# Reading a nanobody interface with a NifU domain protein

The target is a bacterial NIF system FeS cluster assembly NifU C-terminal domain-containing protein.

Target sequence: MVASTSDPQVNMVLENIETMVASEGGRLELVDLGDTSLHVKYLPGVNEECPECVPTRDNVEMFMTMSLKLHAPLITDVTVEEGPPNV

Starting nanobody, numbered sequentially along the chain: EVQLVESGGGLVQPGGSLRLSCAASGRFFSRKDMAWYRQAPGKGRELVAGISSGGSTNYADSVKGRFTISRDNAKNTLYLQMNSLRPEDTAVYYCVASHFNILNLGLLPEEAFDYWGQGTLVTVSS

Predicted starting complex, target first:
């Protein structure tokens, strides 16, 4: 489960993105939240039946950036670090 | 890979109705978020309606109450029922899909969808 922050709009984005990645067995970890920056680690899932259904790090970064622009626009610097598979 | 083929476009009078269909090939149709976009002559593409893999729907303000998006997972088919058509609805309508559950993230730009059909023309004219 992704950790809660003091910013409820950032929490909403984190929860929504984690729901997306968890549907394919992935997980998000919060690394750091600054005034204008967000750093997360993405642990991808494994889906042997549909490998293309598993979001890539680049997919997660794109969707998180889009969602932050809508809901928490003060966050302008997003880092999505890829971790090991969530096995 | 996914192929999307739209049908049901045509010429219709203002106030009329049309039902668009989108036949999807490939695996995992029920896992895909899908939508209809449209592009009027000389304009950009705009979202018309979306339907999540779980069945939740979203509509552009310009079509609410007139258009209904639906899906039939047994037939791998997406539908758009268009009622009370206006000349402003004239456009090429595109069926689109994503592997990911992106519609619950809010209103996303067209780059969020992985697959696009070739489009079907709807003309609303007297």
């Amino acid at each position: 489960m992704v950790a809660s922050t003091s910013d409820p709009q950032v929490n909403m984005v984190l929860e929504n993105i984690e729901t997306m990645v968890a549907s394919e067995g992935g997980r998000l970890e919060l690394v750091d939240l600054g005034d204008t920056s967000l750093h997360v680690k993405y642990l991808p899932g494994v889906n042997e039946e549909c490998p293309e259904c598993v979001p890539t790090r680049d997919n997660v970064e794109m969707f998180m950036t889009m969602s932050l622009k809508l809901h928490a626009p003060l966050i302008t610097d997003v880092t999505v670090e890829e971790g090991p598979p969530n096995v | 890979e996914v192929q999307l083929v739209e049908s049901g476009g045509g010429l219709v009078q203002p106030g009329g109705s049309l039902r668009l269909s989108c036949a999807a090939s490939g695996r995992f149709f029920s896992r895909k978020d899908m939508a209809w976009y449209r592009q009027a002559p000389g304009k950009g593409r705009e979202l018309v309606a979306g339907i999540s893999s779980g069945g939740s729907t979203n509509y552009a303000d310009s079509v609410k109450g007139r258009f209904t998006i639906s899906r039939d997972n047994a037939k791998n088919t997406l539908y758009l029922q268009m009622n009370s058509l206006r000349p402003e609805d004239t456009a090429v309508y595109y069926c689109v899909a994503s592997h990911f559950n992106i519609l619950n993230l809010g209103l996303l730009p067209e780059e969020a969808f992985d697959y696009w059909g070739q489009g079907t023309l709807v003309t609303v004219s007297s």

Every structure here, and every verdict on whether binding rises, falls or holds, is computed rather than measured.

## CDR3 and the surface around target F63

In the binder's CDR3 loop, I102 rests against target F63 and A112 grazes it. What do I102F and A112G do together?

Prediction: Computed binding goes down, and the starting design remains the running best. The mutant has no reliable pose, and neither substitution can be blamed alone.

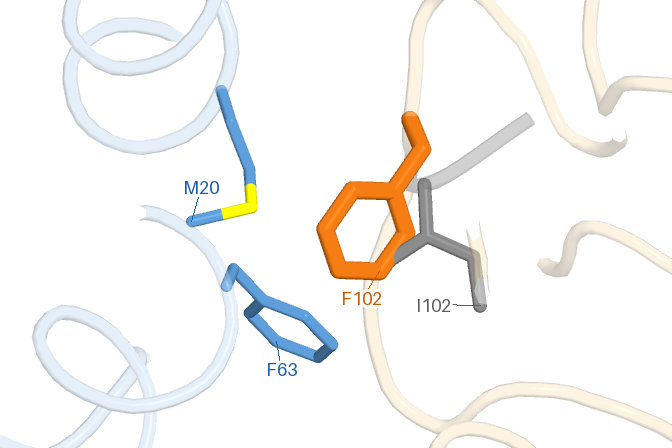
I102F is overlaid near target M20 and F63, with the old side chain gray, the new one orange and target residues blue. In every panel, a dashed line is a polar contact in that particular model; the text follows the consensus of the predictions, so the two can differ.

Binder N101, also in CDR3, lightly touches target M20 and S23. How does N101V fare?

Prediction: It is predicted to be deleterious. No clear pose emerges; perhaps valine, which branches close to the backbone, disfavors the loop's binding shape.

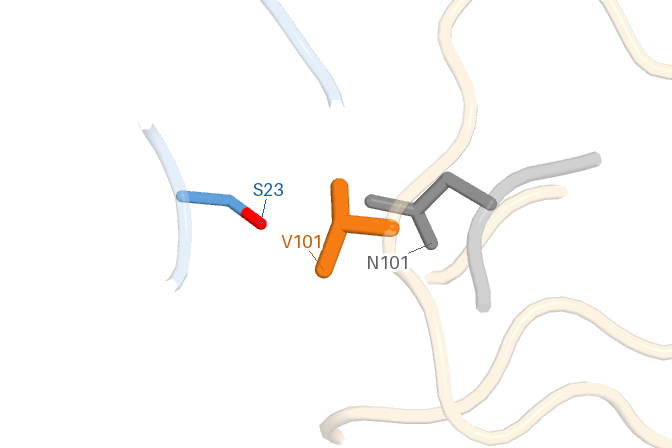
N101V is shown beside target S23.

Binder I102 lies against target F63, and binder L108 against target M66. What if I102F is paired with L108V?

Prediction: Computed binding goes down. Without a dependable pose, contacts cannot explain why.

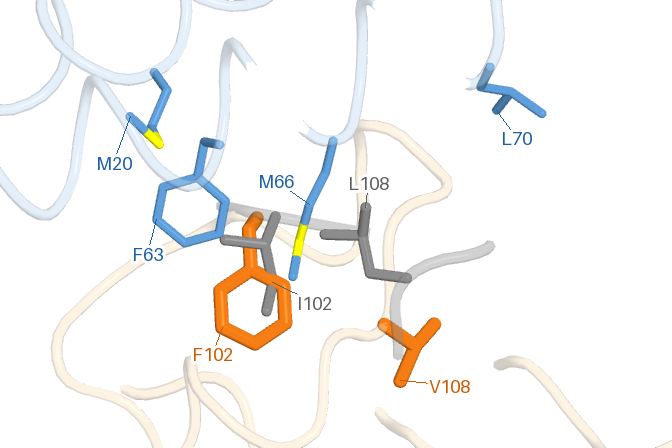
I102F and L108V appear with target M20, F63, M66 and L70.

Binder M34, in CDR1, makes no lasting target contact, while binder A112 brushes target F63. What follows from M34K with A112G?

Prediction: The pair is predicted to be deleterious, and the pose is uncertain. Position 34 usually faces a nanobody's core, where a charge would be costly, but glycine could also loosen CDR3.

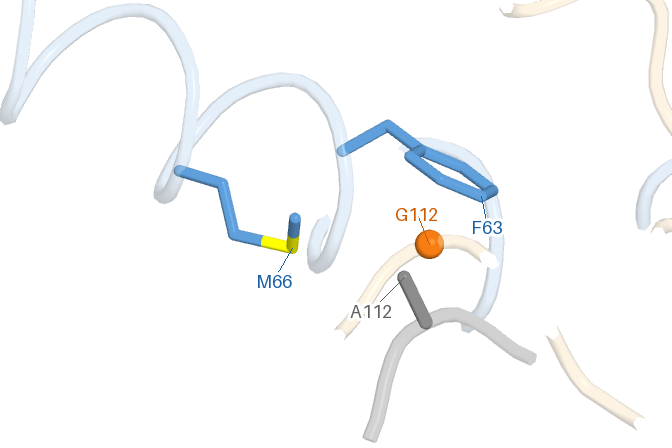
A112G is shown near target F63 and M66.

What does L108V do alone, shortening the binder side chain that meets target M66?

Prediction: It is predicted to be neutral and is not kept. V108 has no lasting contact, but binder L107 takes over at target M66, which may compensate.

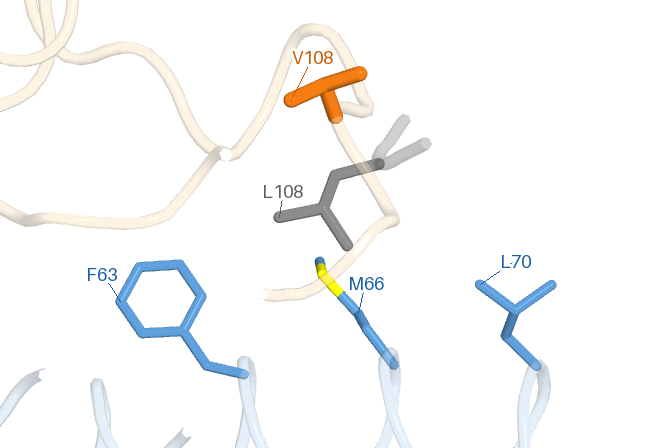
L108V appears with target F63, M66 and L70.

Binder F100 nestles among target M20, P55, N59 and F63, the last of which binder I102 also touches. How do F100R and I102W fare?

Prediction: Computed binding goes down, with no convincing pose. Arginine may suit this largely nonpolar patch poorly, or tryptophan may be too bulky.

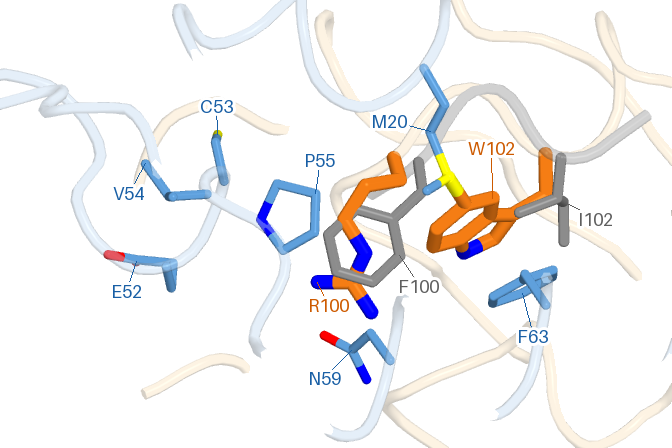
F100R and I102W are shown with target residues including M20, P55, N59 and F63.

## CDR1 contacts and the middle of CDR3

In CDR1, binder F28 leans on target E49 and C50. What does adding a hydroxyl through F28Y do?

Prediction: Computed binding holds about level, so the running best stands. Y28 keeps the contact with target C50 and hydrogen-bonds to the target E49 backbone, perhaps merely replacing a bond to water.

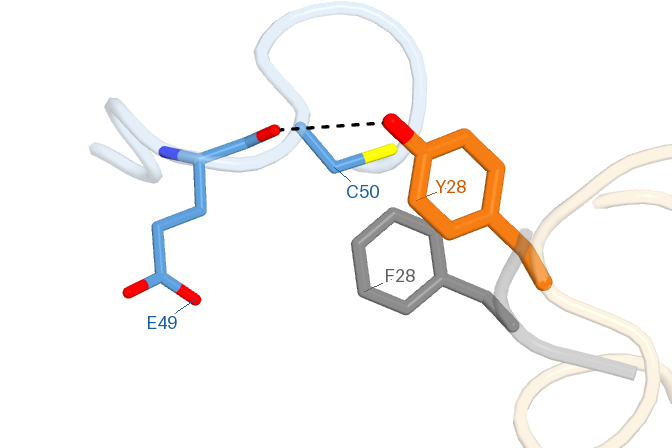
F28Y is shown beside target E49 and C50.

Midway along CDR3, binder L105 sits against target N16, I17 and F63, and its backbone hydrogen-bonds to target H71. What happens with L105G?

Prediction: Computed binding goes down, and the mutant cannot be placed with confidence. Glycine has no side chain to cover that surface and makes the loop more flexible; either could account for the loss.

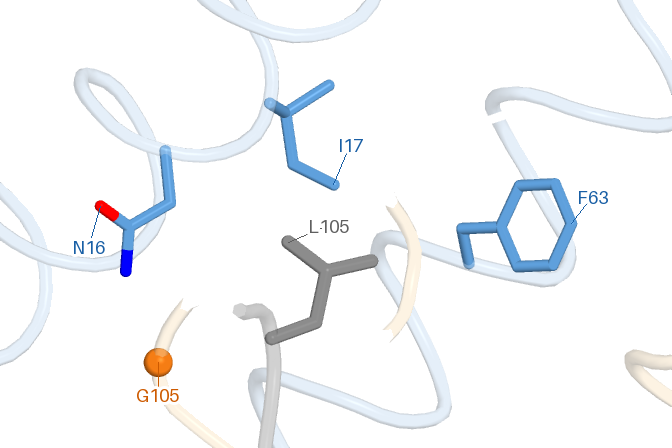
L105G is laid onto the earlier pose, with target N16, I17 and F63.

What about F28W, which enlarges the binder's CDR1 ring beside target E49 and C50?

Prediction: This substitution is predicted to be deleterious and leaves the pose unresolved. Since tyrosine is tolerated, the double ring may be the wrong size or shape.

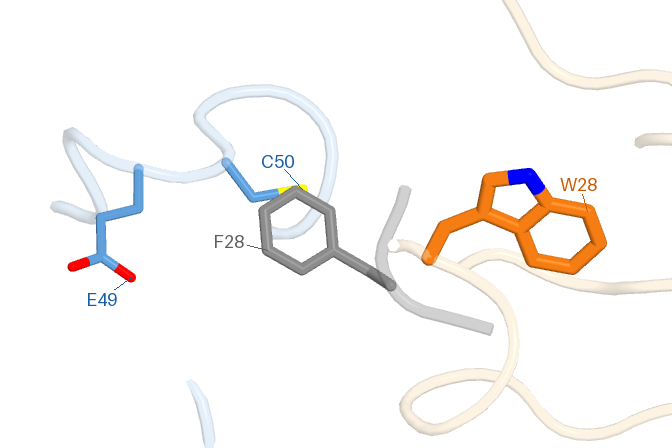
F28W is overlaid on the earlier pose next to target E49 and C50.

Binder R31, in CDR1, forms a salt bridge with target E24. How does R31K compare?

Prediction: The swap is predicted to be neutral, and the starting design is still the running best. K31 forms the same salt bridge, suggesting that either positive side chain serves.

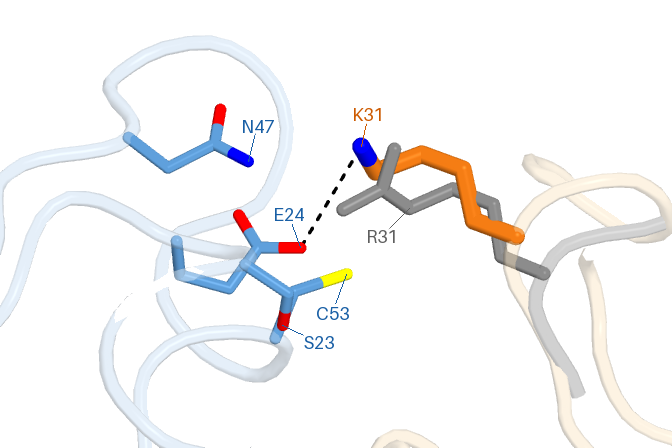
R31K appears with target S23, E24, N47 and C53.

## The target helices bearing N16 and H71

Binder S52, in CDR2, has no persistent contact with the target, and binder I102 meets target F63. What do S52T and I102F do together?

Prediction: Computed binding goes up sharply, and this mutant becomes the running best. T52 still makes no lasting contact, while F102 reaches target N16 and M20 as well as F63. The pose shifts and new hydrogen bonds form: binder H99 to the target E52 backbone, the binder N101 backbone to that of target M20, and the binder L103 backbone to target N16. Binder F28 leaves target C50, and binder L105 leaves target N16 and I17.

The larger ring may bridge the two target helices and reseat the loop. However, I102F fares poorly in both earlier pairings, so its effect seems to depend on the accompanying substitution, and T52 may contribute indirectly.

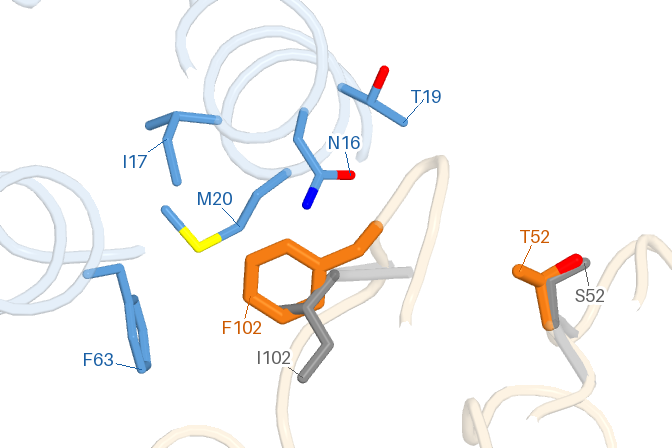
The I102F and S52T mutant is shown with the old binder laid onto the new pose, near target N16, I17, T19, M20 and F63.

In the new running best, binder L108 only skims target N16, S67 and L70. What does L108V do in this setting?

Prediction: Here it is predicted to be strongly deleterious, with no trustworthy pose. Leucine's faint contacts do not explain so large a drop. A substitution that is neutral in one design need not stay neutral once the pose moves.

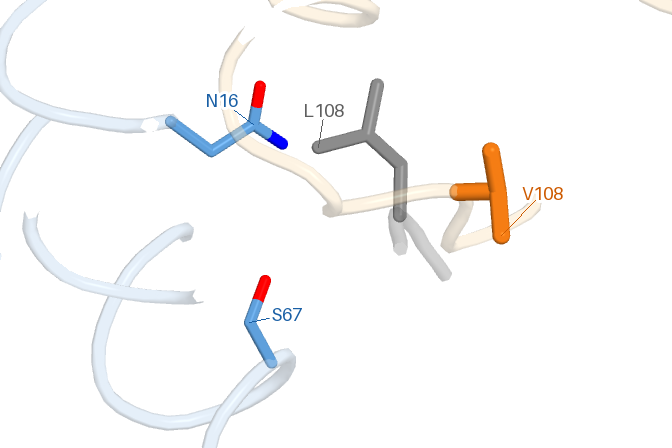
L108V is laid onto the earlier pose beside target N16 and S67.

Binder G106, in CDR3, makes glancing contact with target H71. What comes of giving it a side chain through G106L?

Prediction: G106L is predicted to be beneficial and joins the running best. L106 still only grazes target H71, so contacts offer no explanation. Replacing a flexible glycine might help hold the loop in its binding shape.

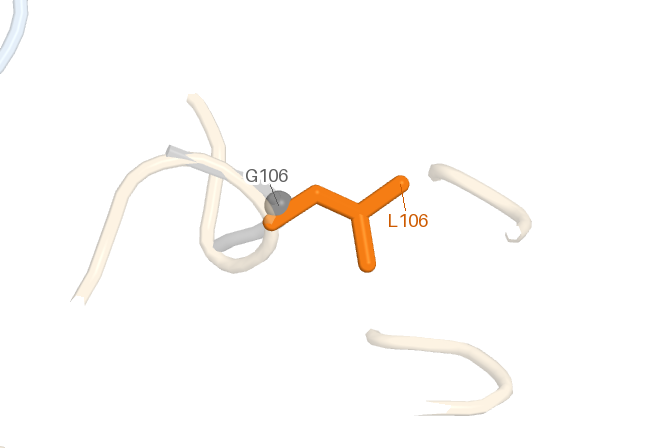
G106L is shown with no target residue close enough to be drawn.

Binder N101 shares a backbone-to-backbone hydrogen bond with target M20. Binder L107 rests on target M12, N16 and H71, and its backbone hydrogen-bonds to target S67 and H71. How do N101T and L107T fare?

Prediction: Computed binding goes down, and neither is kept. T101 loses the backbone bond and merely brushes target T19, M20 and S23. T107 keeps its contacts with target M12 and H71 and gains a hydrogen bond to N16, but loses the bond to S67. The lost backbone bonds may outweigh the new one, though the two substitutions cannot be separated.

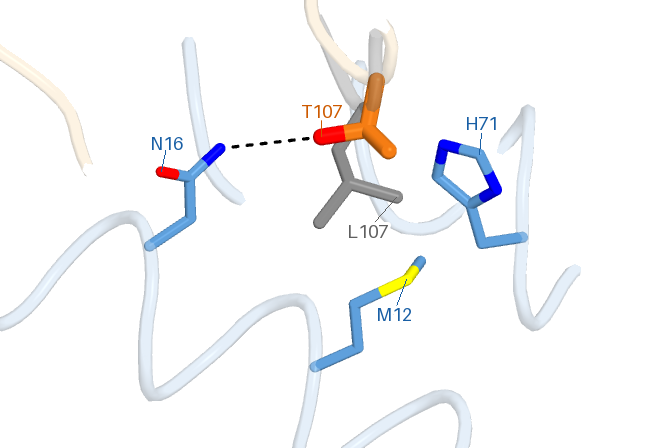
L107T appears with target M12, N16 and H71.

Binder F102 spans target N16, M20 and F63. What if F102I restores the original residue while T52 and L106 stay?

Prediction: Computed binding goes down steeply, and the pose is no longer well defined. This mutant isolates position 102 and shows that the running best depends on phenylalanine there, probably because isoleucine cannot cover the same surface.

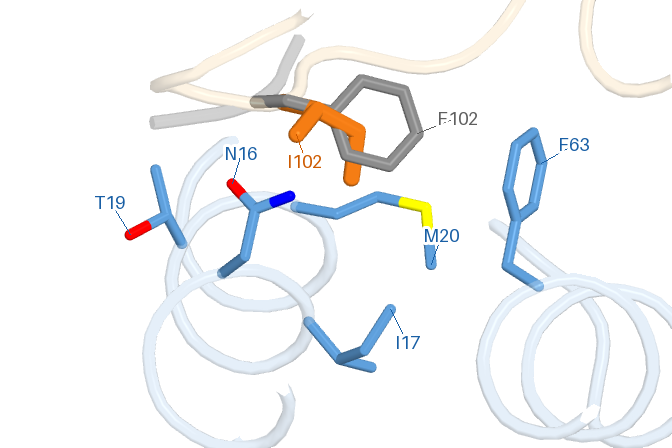
F102I is shown among target N16, I17, T19, M20 and F63.

## The C-terminal side of CDR3

Binder A112 now sits directly against target F63. What does A112S, which adds a hydroxyl, do?

Prediction: It is predicted to be deleterious. S112 still meets target F63, so the cost may come from partly burying a polar group against a nonpolar ring.

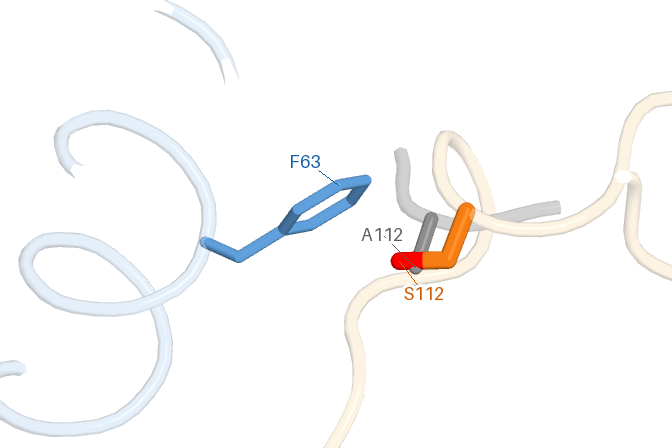
A112S is shown beside target F63.

Binder L108 remains in light contact with target N16, S67 and L70. How does L108T fare?

Prediction: It is predicted to be strongly beneficial, and the mutant becomes the running best. T108 hydrogen-bonds to target N16. Binder P109 gains contact with target F63 and binder E111 with target M62, while the backbone bond to target H71 passes from binder L107 to L106. Threonine is close to valine in size and shape, and valine helps in none of its mutants, so the hydroxyl is a likelier cause than the shorter side chain.

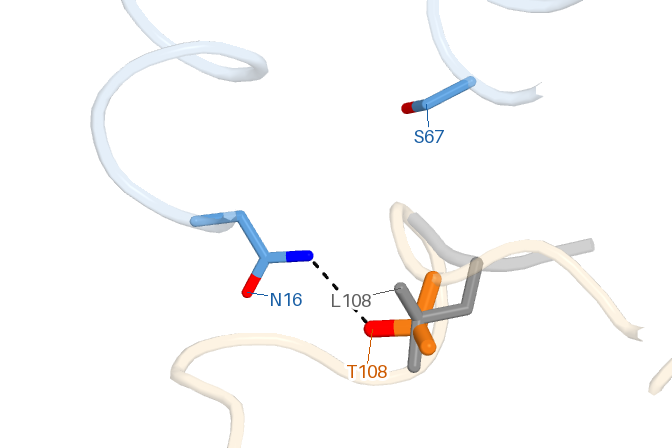
L108T appears with target N16 and S67.

Binder L107 lies against target M12, N16 and H71, with a backbone hydrogen bond to S67, and binder P109 rests on target F63 and M66. What follows from L107Q with P109N?

Prediction: Computed binding goes down by a wide margin, and the running best stands. Q107 retains only target M12 and N16, and N109 only target M66. The hydrogen bonds from binder L106 to target H71 and from binder T108 to target N16 disappear, as does the contact of binder E111 with target M62. Losing leucine's nonpolar surface, proline's rigidity or both may unsettle this whole stretch.

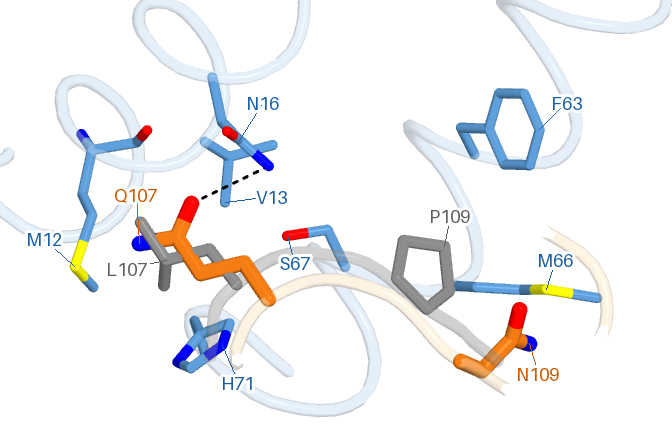
L107Q and P109N are shown with target residues including M12, N16, F63, M66, S67 and H71.

## The whole interface

The best design overall carries S52T, I102F, G106L and L108T. Its modelled interface is well defined, and it is predicted to bind far better than the starting nanobody.

Final sequence: EVQLVESGGGLVQPGGSLRLSCAASGRFFSRKDMAWYRQAPGKGRELVAGITSGGSTNYADSVKGRFTISRDNAKNTLYLQMNSLRPEDTAVYYCVASHFNFLNLLLTPEEAFDYWGQGTLVTVSS

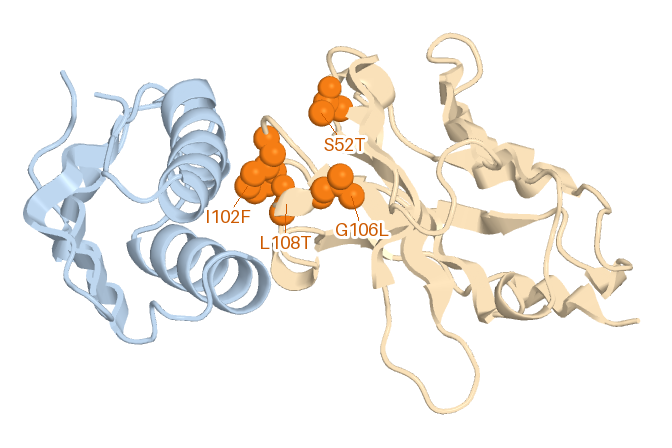
The final complex shows the target in pale blue and the binder in pale orange, with the substituted side chains as orange spheres.

The predictions favor a CDR3 that covers the nonpolar surface around target M20, F63 and M66. In the binder, that means phenylalanine at 102, alongside F100, P109 and a small nonpolar A112, with E111 lying against target M62 and M66. Binder L103 and L107 extend the contact to target M12, E15, T19 and H71. Target N16 suits hydrogen-bond partners, supplied by the binder's T108 hydroxyl and the backbones of L103 and N104. Leucine is favored over glycine at binder position 106, while the role of T52 is never isolated.

The predictions disfavor valine at binder position 101, serine at 112 and, in the shifted pose, isoleucine at 102 or valine at 108. In the starting design they tolerate Y28 and K31 but disfavor W28 and G105. Polar or charged replacements for binder M34, F100, L107 and P109 also look risky, although each appears only alongside another substitution.